# Fitting a nanobody to an archaeal tyrosine phosphatase

A surface that mixes greasy and charged side chains poses an awkward chemical problem: a binder must cover the first kind without stranding the second away from water. This site, on a protein-tyrosine-phosphatase from *Candidatus* Prometheoarchaeum syntrophicum, spreads such a mixture across helices, strands and loops. All structures and binding effects described here are computed, and none is measured.

Target sequence: MGITMNRLKNAMDIGIVCIDNTKLSPVAAVLFRSYALQSNIPKVRDIQFYDAGYKRGGEVANSAKGFLQTQGFGTTYMLESRRIDKQWIKSKDIILTMDKFIKRDIIYDYPLVHQDLKEKVFTLTEIAGIQEKIRDPGENYEEDLDSVFLLIDKCCKKIIKKLEQAN

Starting nanobody: QVQLVETGGGLVQAGGSLRLSCAASGNISRALLMGWFRQAPGKQRELVAAIIDDEQIHYADSVKGRFTISRDNTKGSVYLQMNSLKPEDTAVYYCAAYILSPDYKLSKYWGRGTQVTVSS

Backbone model:
């Protein structure tokens, strides 16, 4: 089931989940906040973004900070890794996952937290309307992380436009 | 606690210029947005210009090419140079800071505003 227009219209708290919150979801959160704050639509500027990992990691990786700095974004406020839990999931209006496996695992592992998580948990590319898949390396080394970050950037821009269109 | 104080408003004829200043007190080191909003009577408060993430500059379409936002890194002050002013620019102008709190919520802080009136 795709996301409803009503959920897009009413969303105020958006979660972003990757494997361990050290690379992909921290980048996405910075990009989402920046693009939302530049919106001409007041409600979109008010949306809060929260990054987390399915598993707990450590500090935000230098590759993530380096990409953002190269693109002209500040990194001095980037957050330590945190893990999702029942309360975190419950408090979000939309949860965006980096891939379909994280999406499946959240829906499967937390059914009692929300009556129908399928209505609020979606992949980033699914909402962006992009066919290409995001590969989340987790703790593994990945040589071409910049290409993954650029795909995330494209998704963030498209999703902000969708949020604007719903309002 | 963050406090923002605007100065530089006033009455000016159409085609004229004004420069608004915003002095910030308190800790703004985690500010993701520093900028200017305006509100005309009976209208919603709207974004005019902002510096986002220290380097991204955004302008409302209605002011592009006429207004310039800038920042004094030494003082931490934010300025809005308003040129080629039109009567429709008449509004109360508010300095704003959006600050990322330690609990990861983005909180808004506003000044009291300064009146800008553009006569035809």
């Amino acid at each position: 089931m795709g996301i409803t227009m009503n959920r897009l219209k009413n969303a105020m708290d958006i979660g972003i989940v990757c494997i361990d919150n050290t690379k992909l979801s921290p980048v996405a959160a910075v990009l989402f906040r920046s693009y939302a704050l530049q919106s001409n639509i007041p409600k979109v500027r008010d949306i809060q973004f929260y990054d987390a990992g399915y598993k707990r990691g450590g500090e935000v990786a230098n590759s993530a900070k380096g990409f953002l700095q190269t693109q002209g974004f500040g990194t001095t406020y980037m957050l330590e890794s945190r893990r999702i839990d029942k309360q975190w999931i419950k408090s979000k209006d939309i949860i965006l996952t980096m891939d379909k496996f994280i999406k499946r695992d959240i829906i499967y592992d937390y059914p009692l937290v929300h009556q129908d998580l399928k209505e609020k948990v979606f992949t980033l590319t699914e909402i962006a309307g992009i066919q290409e898949k995001i590969r989340d390396p987790g703790e593994n080394y990945e040589e071409d992380l910049d290409s993954v970050f650029l795909l995330i950037d494209k998704c963030c821009k498209k999703i902000i436009k969708k949020l604007e269109q719903a309002n | 606690q963050v406090q923002l104080v605007e100065t530089g408003g006033g009455l000016v004829q159409a085609g004229g210029s004004l420069r608004l200043s915003c002095a910030a007190s308190g800790n703004i080191s985690r500010a993701l947005l520093m900028g200017w909003f305006r509100q005309a009577p009976g209208k919603q408060r709207e974004l005019v210009a902002a510096i986002i993430d220290d380097e991204q500059i955004h302008y409302a379409d209605s002011v592009k090419g006429r207004f310039t936002i800038s920042r004094d890194n030494t003082k931490g002050s934010v300025y809005l140079q308003m040129n080629s002013l039109k009567p429709e620019d008449t509004a109360v102008y508010y300095c704003a800071a959006y600050i990322l709190s330690p609990d990861y919520k983005l909180s808004k802080y506003w000044g009291r505003g300064t009146q800008v009136t553009v006569s035809s």

Numbering runs sequentially along each chain, without an antibody numbering scheme. Every replacement is in the nanobody, and each variant is built from and compared with the best design so far.

## 1. What does Ile52→Val do?

This CDR2 replacement is predicted to be neutral. Valine is one carbon shorter, yet rests against the same target helix residues, Ser34, Leu37 and Gln38. A smaller branched hydrocarbon apparently covers the patch adequately. The starting design stays.

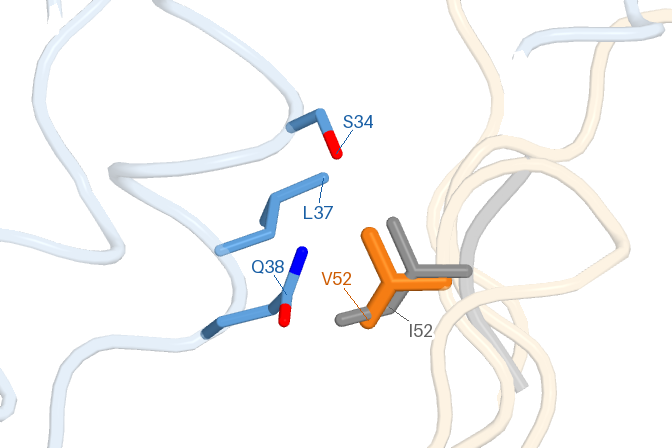
Ile52→Val beside target Ser34, Leu37 and Gln38, with the old side chain gray, the new one orange and target residues blue. Dashes in these pictures mark polar contacts in a single prediction; the description keeps to bonds found in a majority of the models.

## 2. How does Ile52→Tyr + Leu100→Ile + Leu106→Ile fare?

Predicted affinity is far lower, so the variant is dropped. Originally, position 52 and CDR3's Leu106 both meet target Leu37, while Leu100 meets target Tyr77. The variant cannot be placed reliably. Tyrosine may crowd the helix, or isoleucine's earlier branch may fit CDR3 poorly, but the effects cannot be separated.

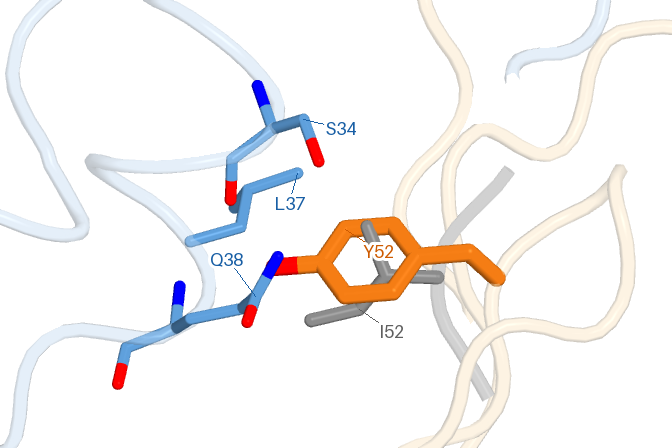
Ile52→Tyr laid onto the earlier design's pose, with target Ser34, Leu37 and Gln38.

## 3. What comes of Asp54→Asn?

The replacement is predicted to improve binding and is carried forward. Neither side chain at this CDR2 position holds a lasting contact with the target, so contacts do not explain the gain. One possibility is that removing a negative charge helps in a loop already carrying Asp53 and Glu55.

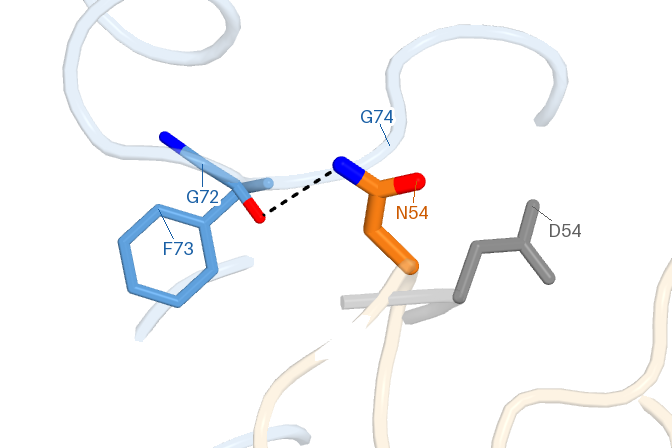
Asp54→Asn near target Gly72, Phe73 and Gly74.

## 4. What about Tyr104→Asn + Lys105→Arg?

This CDR3 pair is predicted to be beneficial and joins the best design so far. Tyr104 lies against target Leu79 and hydrogen-bonds to its backbone, whereas asparagine bonds to target Asp51. Lys105 only grazes target Gln48 and Tyr50. Arginine leans on Gln48, hydrogen-bonds to Tyr50 and forms a salt bridge with target Asp13. Both newcomers offer donors to an acidic stretch of strands, which plausibly explains their joint gain.

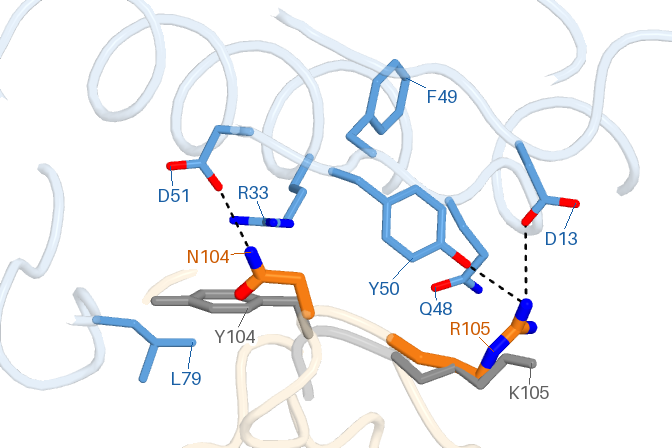
Tyr104→Asn + Lys105→Arg with target Asp13, Gln48, Tyr50, Asp51 and Leu79.

## 5. Where does Gln56→Glu + Arg105→Gly lead?

Predicted affinity falls sharply, and the pair is discarded. In CDR2, Glu56 settles against target Gln38, which glutamine only brushes, and Asn54 gains contact with target Phe73. Glycine, however, gives up arginine's salt bridge to target Asp13 and hydrogen bond to target Tyr50. That loss is the likelier cause, though the added negative charge could contribute.

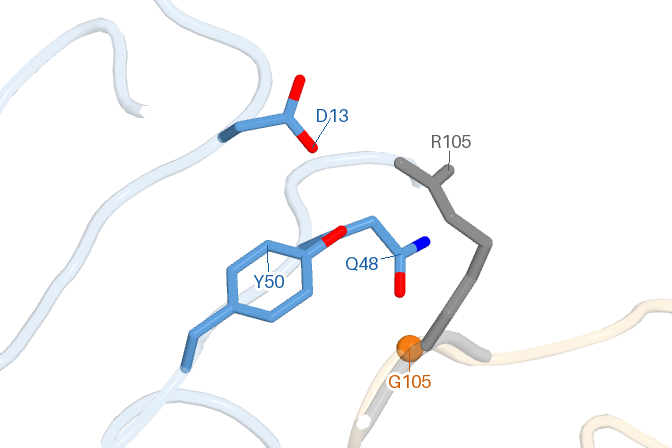
Arg105→Gly beside target Asp13, Gln48 and Tyr50.

## 6. What follows from Asp53→Glu + Glu55→Lys + Leu100→Gly?

The trio is predicted to be very harmful and is set aside. Glu53 preserves hydrogen bonds to target Tyr77 and the Gly74 backbone but leaves Phe73, while position 55 still meets target Gly72. Gly100 loses leucine's contacts with target Arg33 and Tyr77. Elsewhere, framework Leu47 parts from target Arg45, and His58 from target Asn40. Stripping away leucine's nonpolar surface is a plausible cause, though it is not isolated.

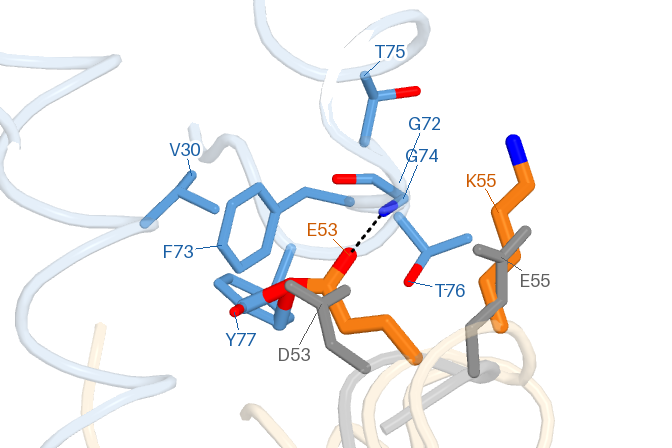
Asp53→Glu + Glu55→Lys near target Gly72, Phe73, Gly74 and Tyr77.

## 7. How does Ser29→Gly + Tyr98→Trp turn out?

Together they are predicted to impair binding severely, and neither is kept. CDR1's Ser29 has only a faint contact with target Thr76 to lose. In CDR3, tryptophan meets target Leu37 as tyrosine does, but His58 loses its hydrogen bond to the target Gln38 backbone. The larger ring may shift the nanobody, or glycine may loosen CDR1.

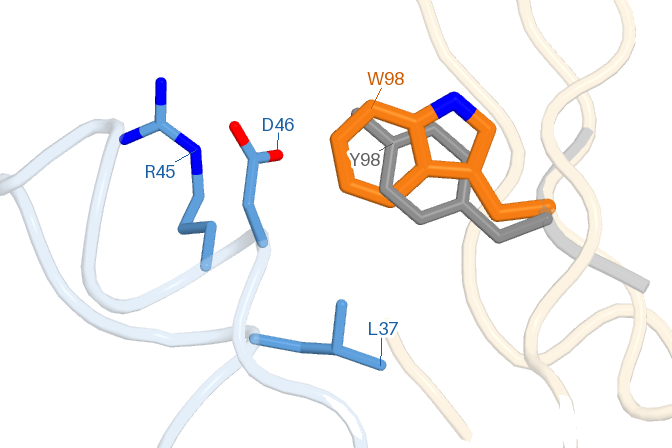
Tyr98→Trp beside target Leu37, Arg45 and Asp46.

## 8. What happens with Ile52→Lys?

Alone, this replacement is predicted to be strongly deleterious, so isoleucine stays. Its contacts with target Leu37 and Gln38 give way to a complex with no dependable arrangement. Lysine probably pays heavily for bringing a charge against a leucine, where nothing compensates for the water it must shed.

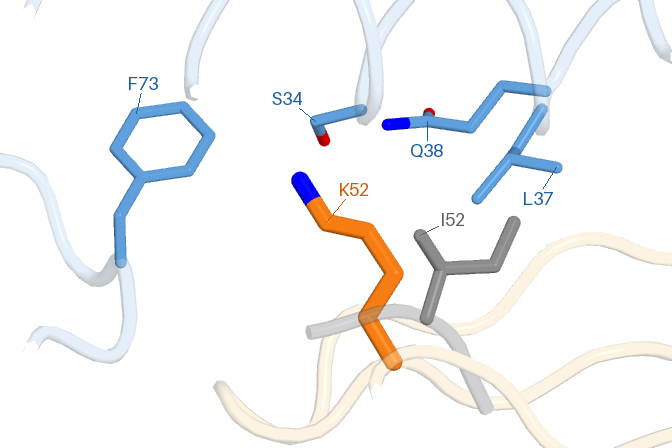
Ile52→Lys laid onto the earlier design's pose, with target Ser34, Leu37, Gln38 and Phe73.

## 9. What is the effect of Asp53→Pro + Gln56→Val + His58→Leu?

Predicted affinity is higher, and all three CDR2 replacements are adopted. Proline keeps contact with target Phe73 but surrenders hydrogen bonds to Gly74 and Tyr77. Leu58 gives up histidine's bonds to target Gln38 and Asn40, yet it and Val56 both nestle against Gln38. Meanwhile, Asn54 reaches target Phe73 and bonds to the Gln71 backbone. Nonpolar cover, perhaps aided by a stiffer loop, seems to outweigh the lost hydrogen bonds.

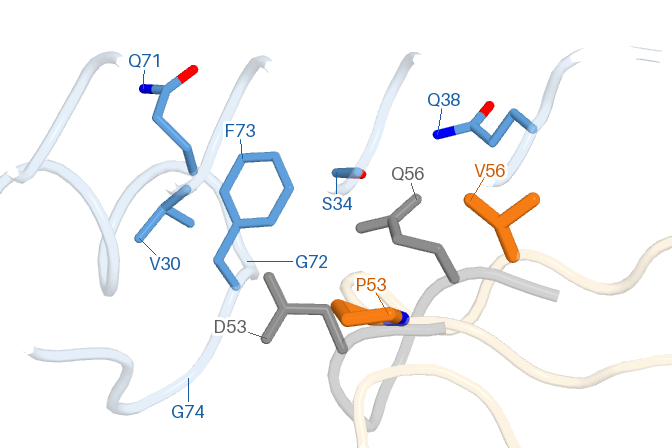
Asp53→Pro + Gln56→Val with target Gln38, Gln71, Gly72 and Phe73.

## 10. How does Ile52→Leu + Asp103→Glu compare?

The pair is predicted to be helpful and becomes part of the best design so far. Leucine covers the same target Leu37 and Gln38, CDR3's position 103 still only skims target Tyr50, and Asn54 loses its bond to target Gln71. Leucine's shape may fit more snugly, but these contacts do not account for the improvement.

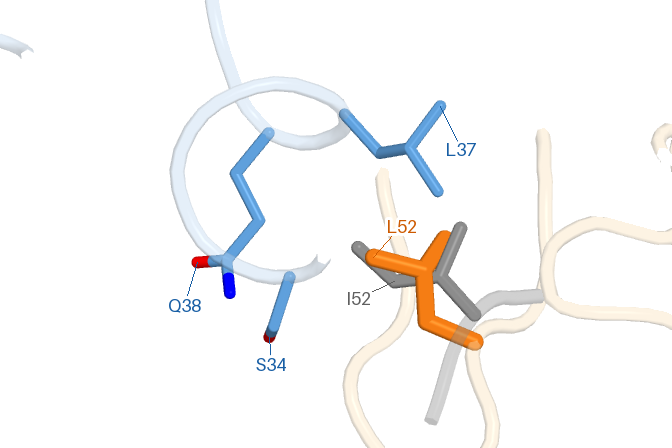
Ile52→Leu against target Ser34, Leu37 and Gln38.

## 11. What does Leu32→Ile + Asn54→Lys bring?

This variant is predicted to impair binding and is not retained. In CDR1, Ile32 keeps target Tyr77 but trades Arg33 for Leu37. Lys54 adds target Gln71 to its neighbours Gly72 and Phe73. Pro53 gains target Phe73, while Asn104 loses target Leu79. The added contacts may not repay the altered CDR1 fit or a charge without an acidic partner.

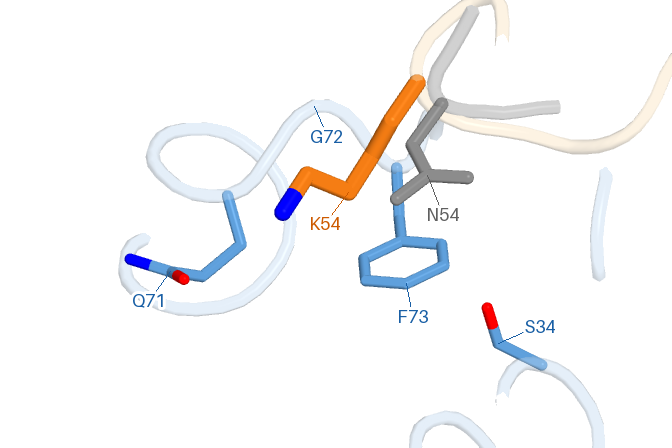
Asn54→Lys beside target Gln71, Gly72 and Phe73.

## 12. What does Asn104→Gln change?

The longer amide is predicted to be harmless, with no clear gain, so asparagine remains. Glutamine keeps target Leu79, reaches Tyr50, and hydrogen-bonds to Arg33 and the Asp51 backbone. However, the nanobody's Arg30 loses its bond to target Thr76, and Leu52 slips off target Gln38. Local gains appear to be offset elsewhere.

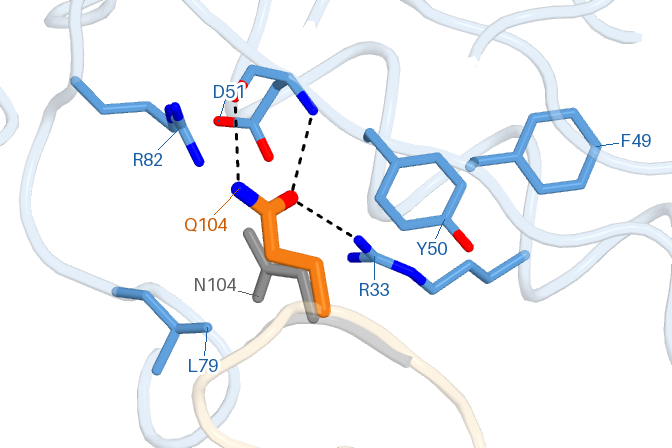
Asn104→Gln among target Arg33, Tyr50, Asp51 and Leu79.

## 13. What is the result of Ser29→Tyr?

Predicted affinity is about the same, and serine is retained. By now the Ser29 backbone hydrogen-bonds to target Thr76, whereas the tyrosine variant makes only glancing contact with Thr76 and Tyr77. This position probably lies at the rim, where a large ring can stay in water.

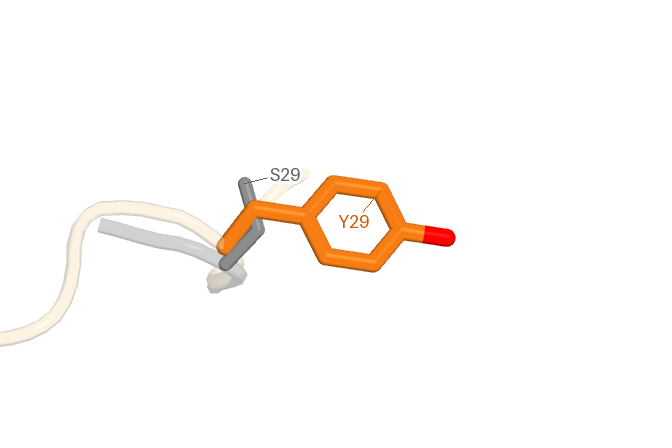
Ser29→Tyr, with no target residue close enough to be drawn.

## 14. How does Asn54→Asp + Leu100→Thr play out?

These replacements are predicted to be highly deleterious and are rejected. Beforehand, Asn54 lies against target Gly72 and Phe73, and Leu100 against target Arg33 and Tyr77. Afterwards the binding geometry is uncertain. Aspartate restores a charge whose removal was predicted to help, and threonine offers less hydrocarbon than leucine, so both are suspects.

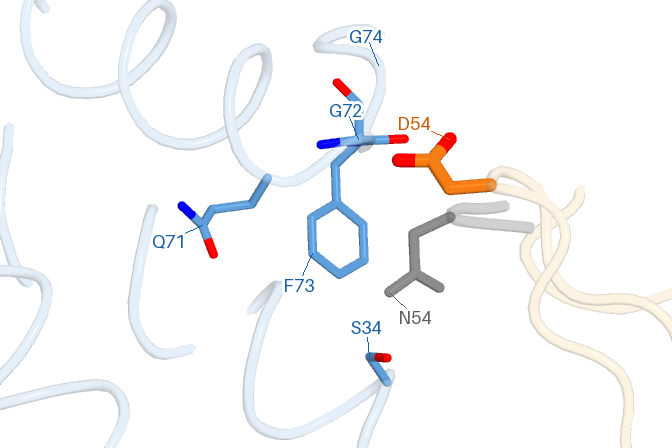
Asn54→Asp laid onto the earlier design's pose, with target Gln71, Gly72 and Phe73.

## 15. What about Leu58→Asp + Ser101→Asn?

Predicted affinity is much lower, leaving the best design so far unchanged. Aspartate retains little of leucine's contact with target Gln38, and CDR3's Asn101 loses serine's marginal contact with target Leu79. Leu100 also leaves target Tyr77, although Pro53 gains Phe73. A short, charged side chain is probably poor cover for the helix, though Asn101 may also disturb its loop.

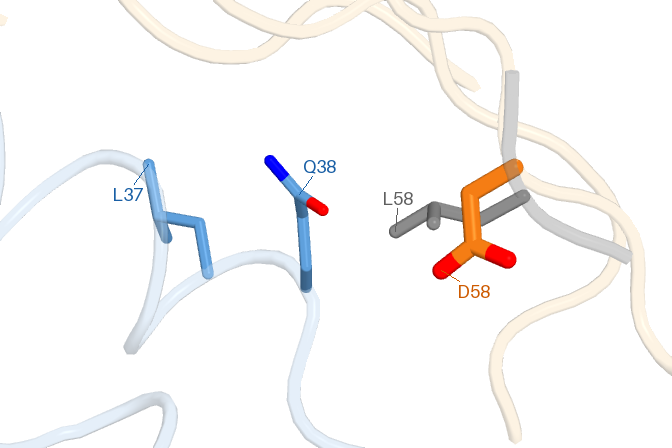
Leu58→Asp beside target Leu37 and Gln38.

## 16. What comes of Tyr98→Gln + Leu106→Phe?

The combination is predicted to impair binding greatly and goes no further. Both original CDR3 side chains press against target Leu37. Gln98 scarcely reaches it, and Phe106 rests on target Gln48 instead, keeping its backbone hydrogen bond there. Uncovering Leu37 at two points is a likely explanation.

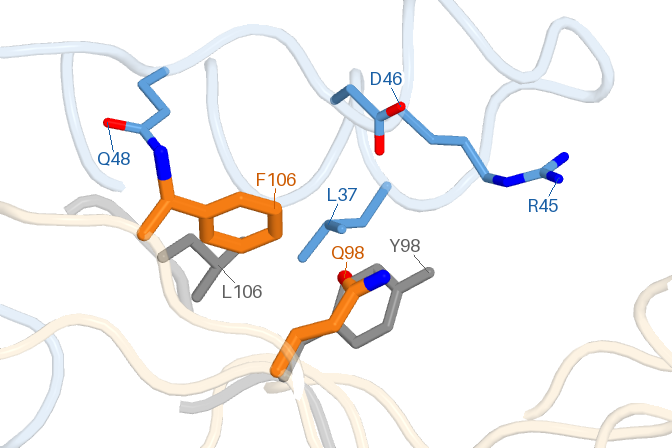
Tyr98→Gln + Leu106→Phe with target Leu37, Arg45, Asp46 and Gln48.

## 17. Where does Ser29→His + Pro53→Arg leave the design?

The pair is predicted to be neutral and is not adopted. Arg53 keeps proline's contact with target Tyr77 and adds a hydrogen bond to target Thr76. In exchange, position 29 and Arg30 lose their bonds to Thr76, and Asn104 leaves target Leu79. These changes may roughly cancel.

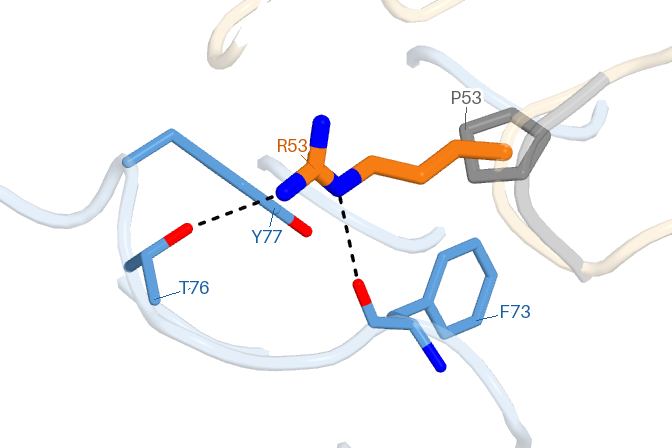
Pro53→Arg near target Phe73, Thr76 and Tyr77.

## 18. How does Ala31→Tyr + Leu52→Asp + Leu106→Phe fare?

This variant is predicted to be very harmful and is abandoned. CDR1's Ala31 originally just brushes target Tyr77, while both leucines cover target Leu37. No trustworthy complex emerges afterwards. Aspartate at 52 probably suffers as lysine does, but the two new rings could also crowd the interface.

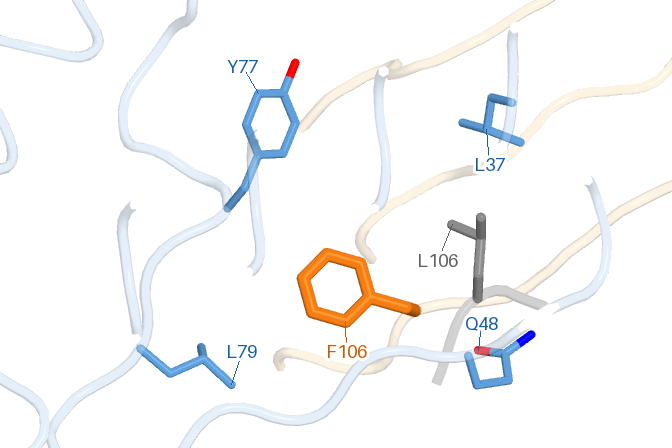
Leu106→Phe laid onto the earlier design's pose, with target Leu37, Gln48, Tyr77 and Leu79.

## What this target wants from a binder

The overall best is variant 10, which carries Ile52→Leu + Asp53→Pro + Asp54→Asn + Gln56→Val + His58→Leu + Asp103→Glu + Tyr104→Asn + Lys105→Arg. Its predicted affinity is far higher than the starting design's, and its interface is modelled with confidence.

Final nanobody: QVQLVETGGGLVQAGGSLRLSCAASGNISRALLMGWFRQAPGKQRELVAAILPNEVILYADSVKGRFTISRDNTKGSVYLQMNSLKPEDTAVYYCAAYILSPENRLSKYWGRGTQVTVSS

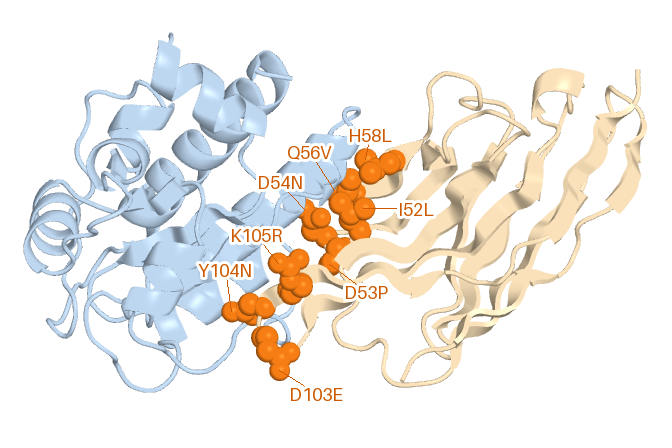
The final complex, with the target pale blue, the nanobody pale orange and side chains that differ from the start as orange spheres.

The predictions favor nonpolar cover for target Leu37, supplied by the nanobody's Leu33, Leu52, Tyr98 and Leu106. Position 52 suits a branched hydrocarbon, and Val56 and Leu58 extend the cover over target Gln38. Leu32 and Leu100 lie against target Arg33 and Tyr77, while neutral Asn54 sits beside target Gly72 and Phe73.

Around the target's acids, they favor hydrogen-bond donors and positive charge: an amide at 104 near Asp51, and Arg105 for Asp13. Lys108 pairs with target Asp46, although it is never varied. Positions 29 and 53 appear more accommodating.

Above all, the predictions argue against a charge at 52. With less certainty, because these replacements come in groups, they also disfavor charge at 54 or 58, shrinking Leu100 or Arg105, and exchanging Tyr98 or Leu106 for bulkier rings.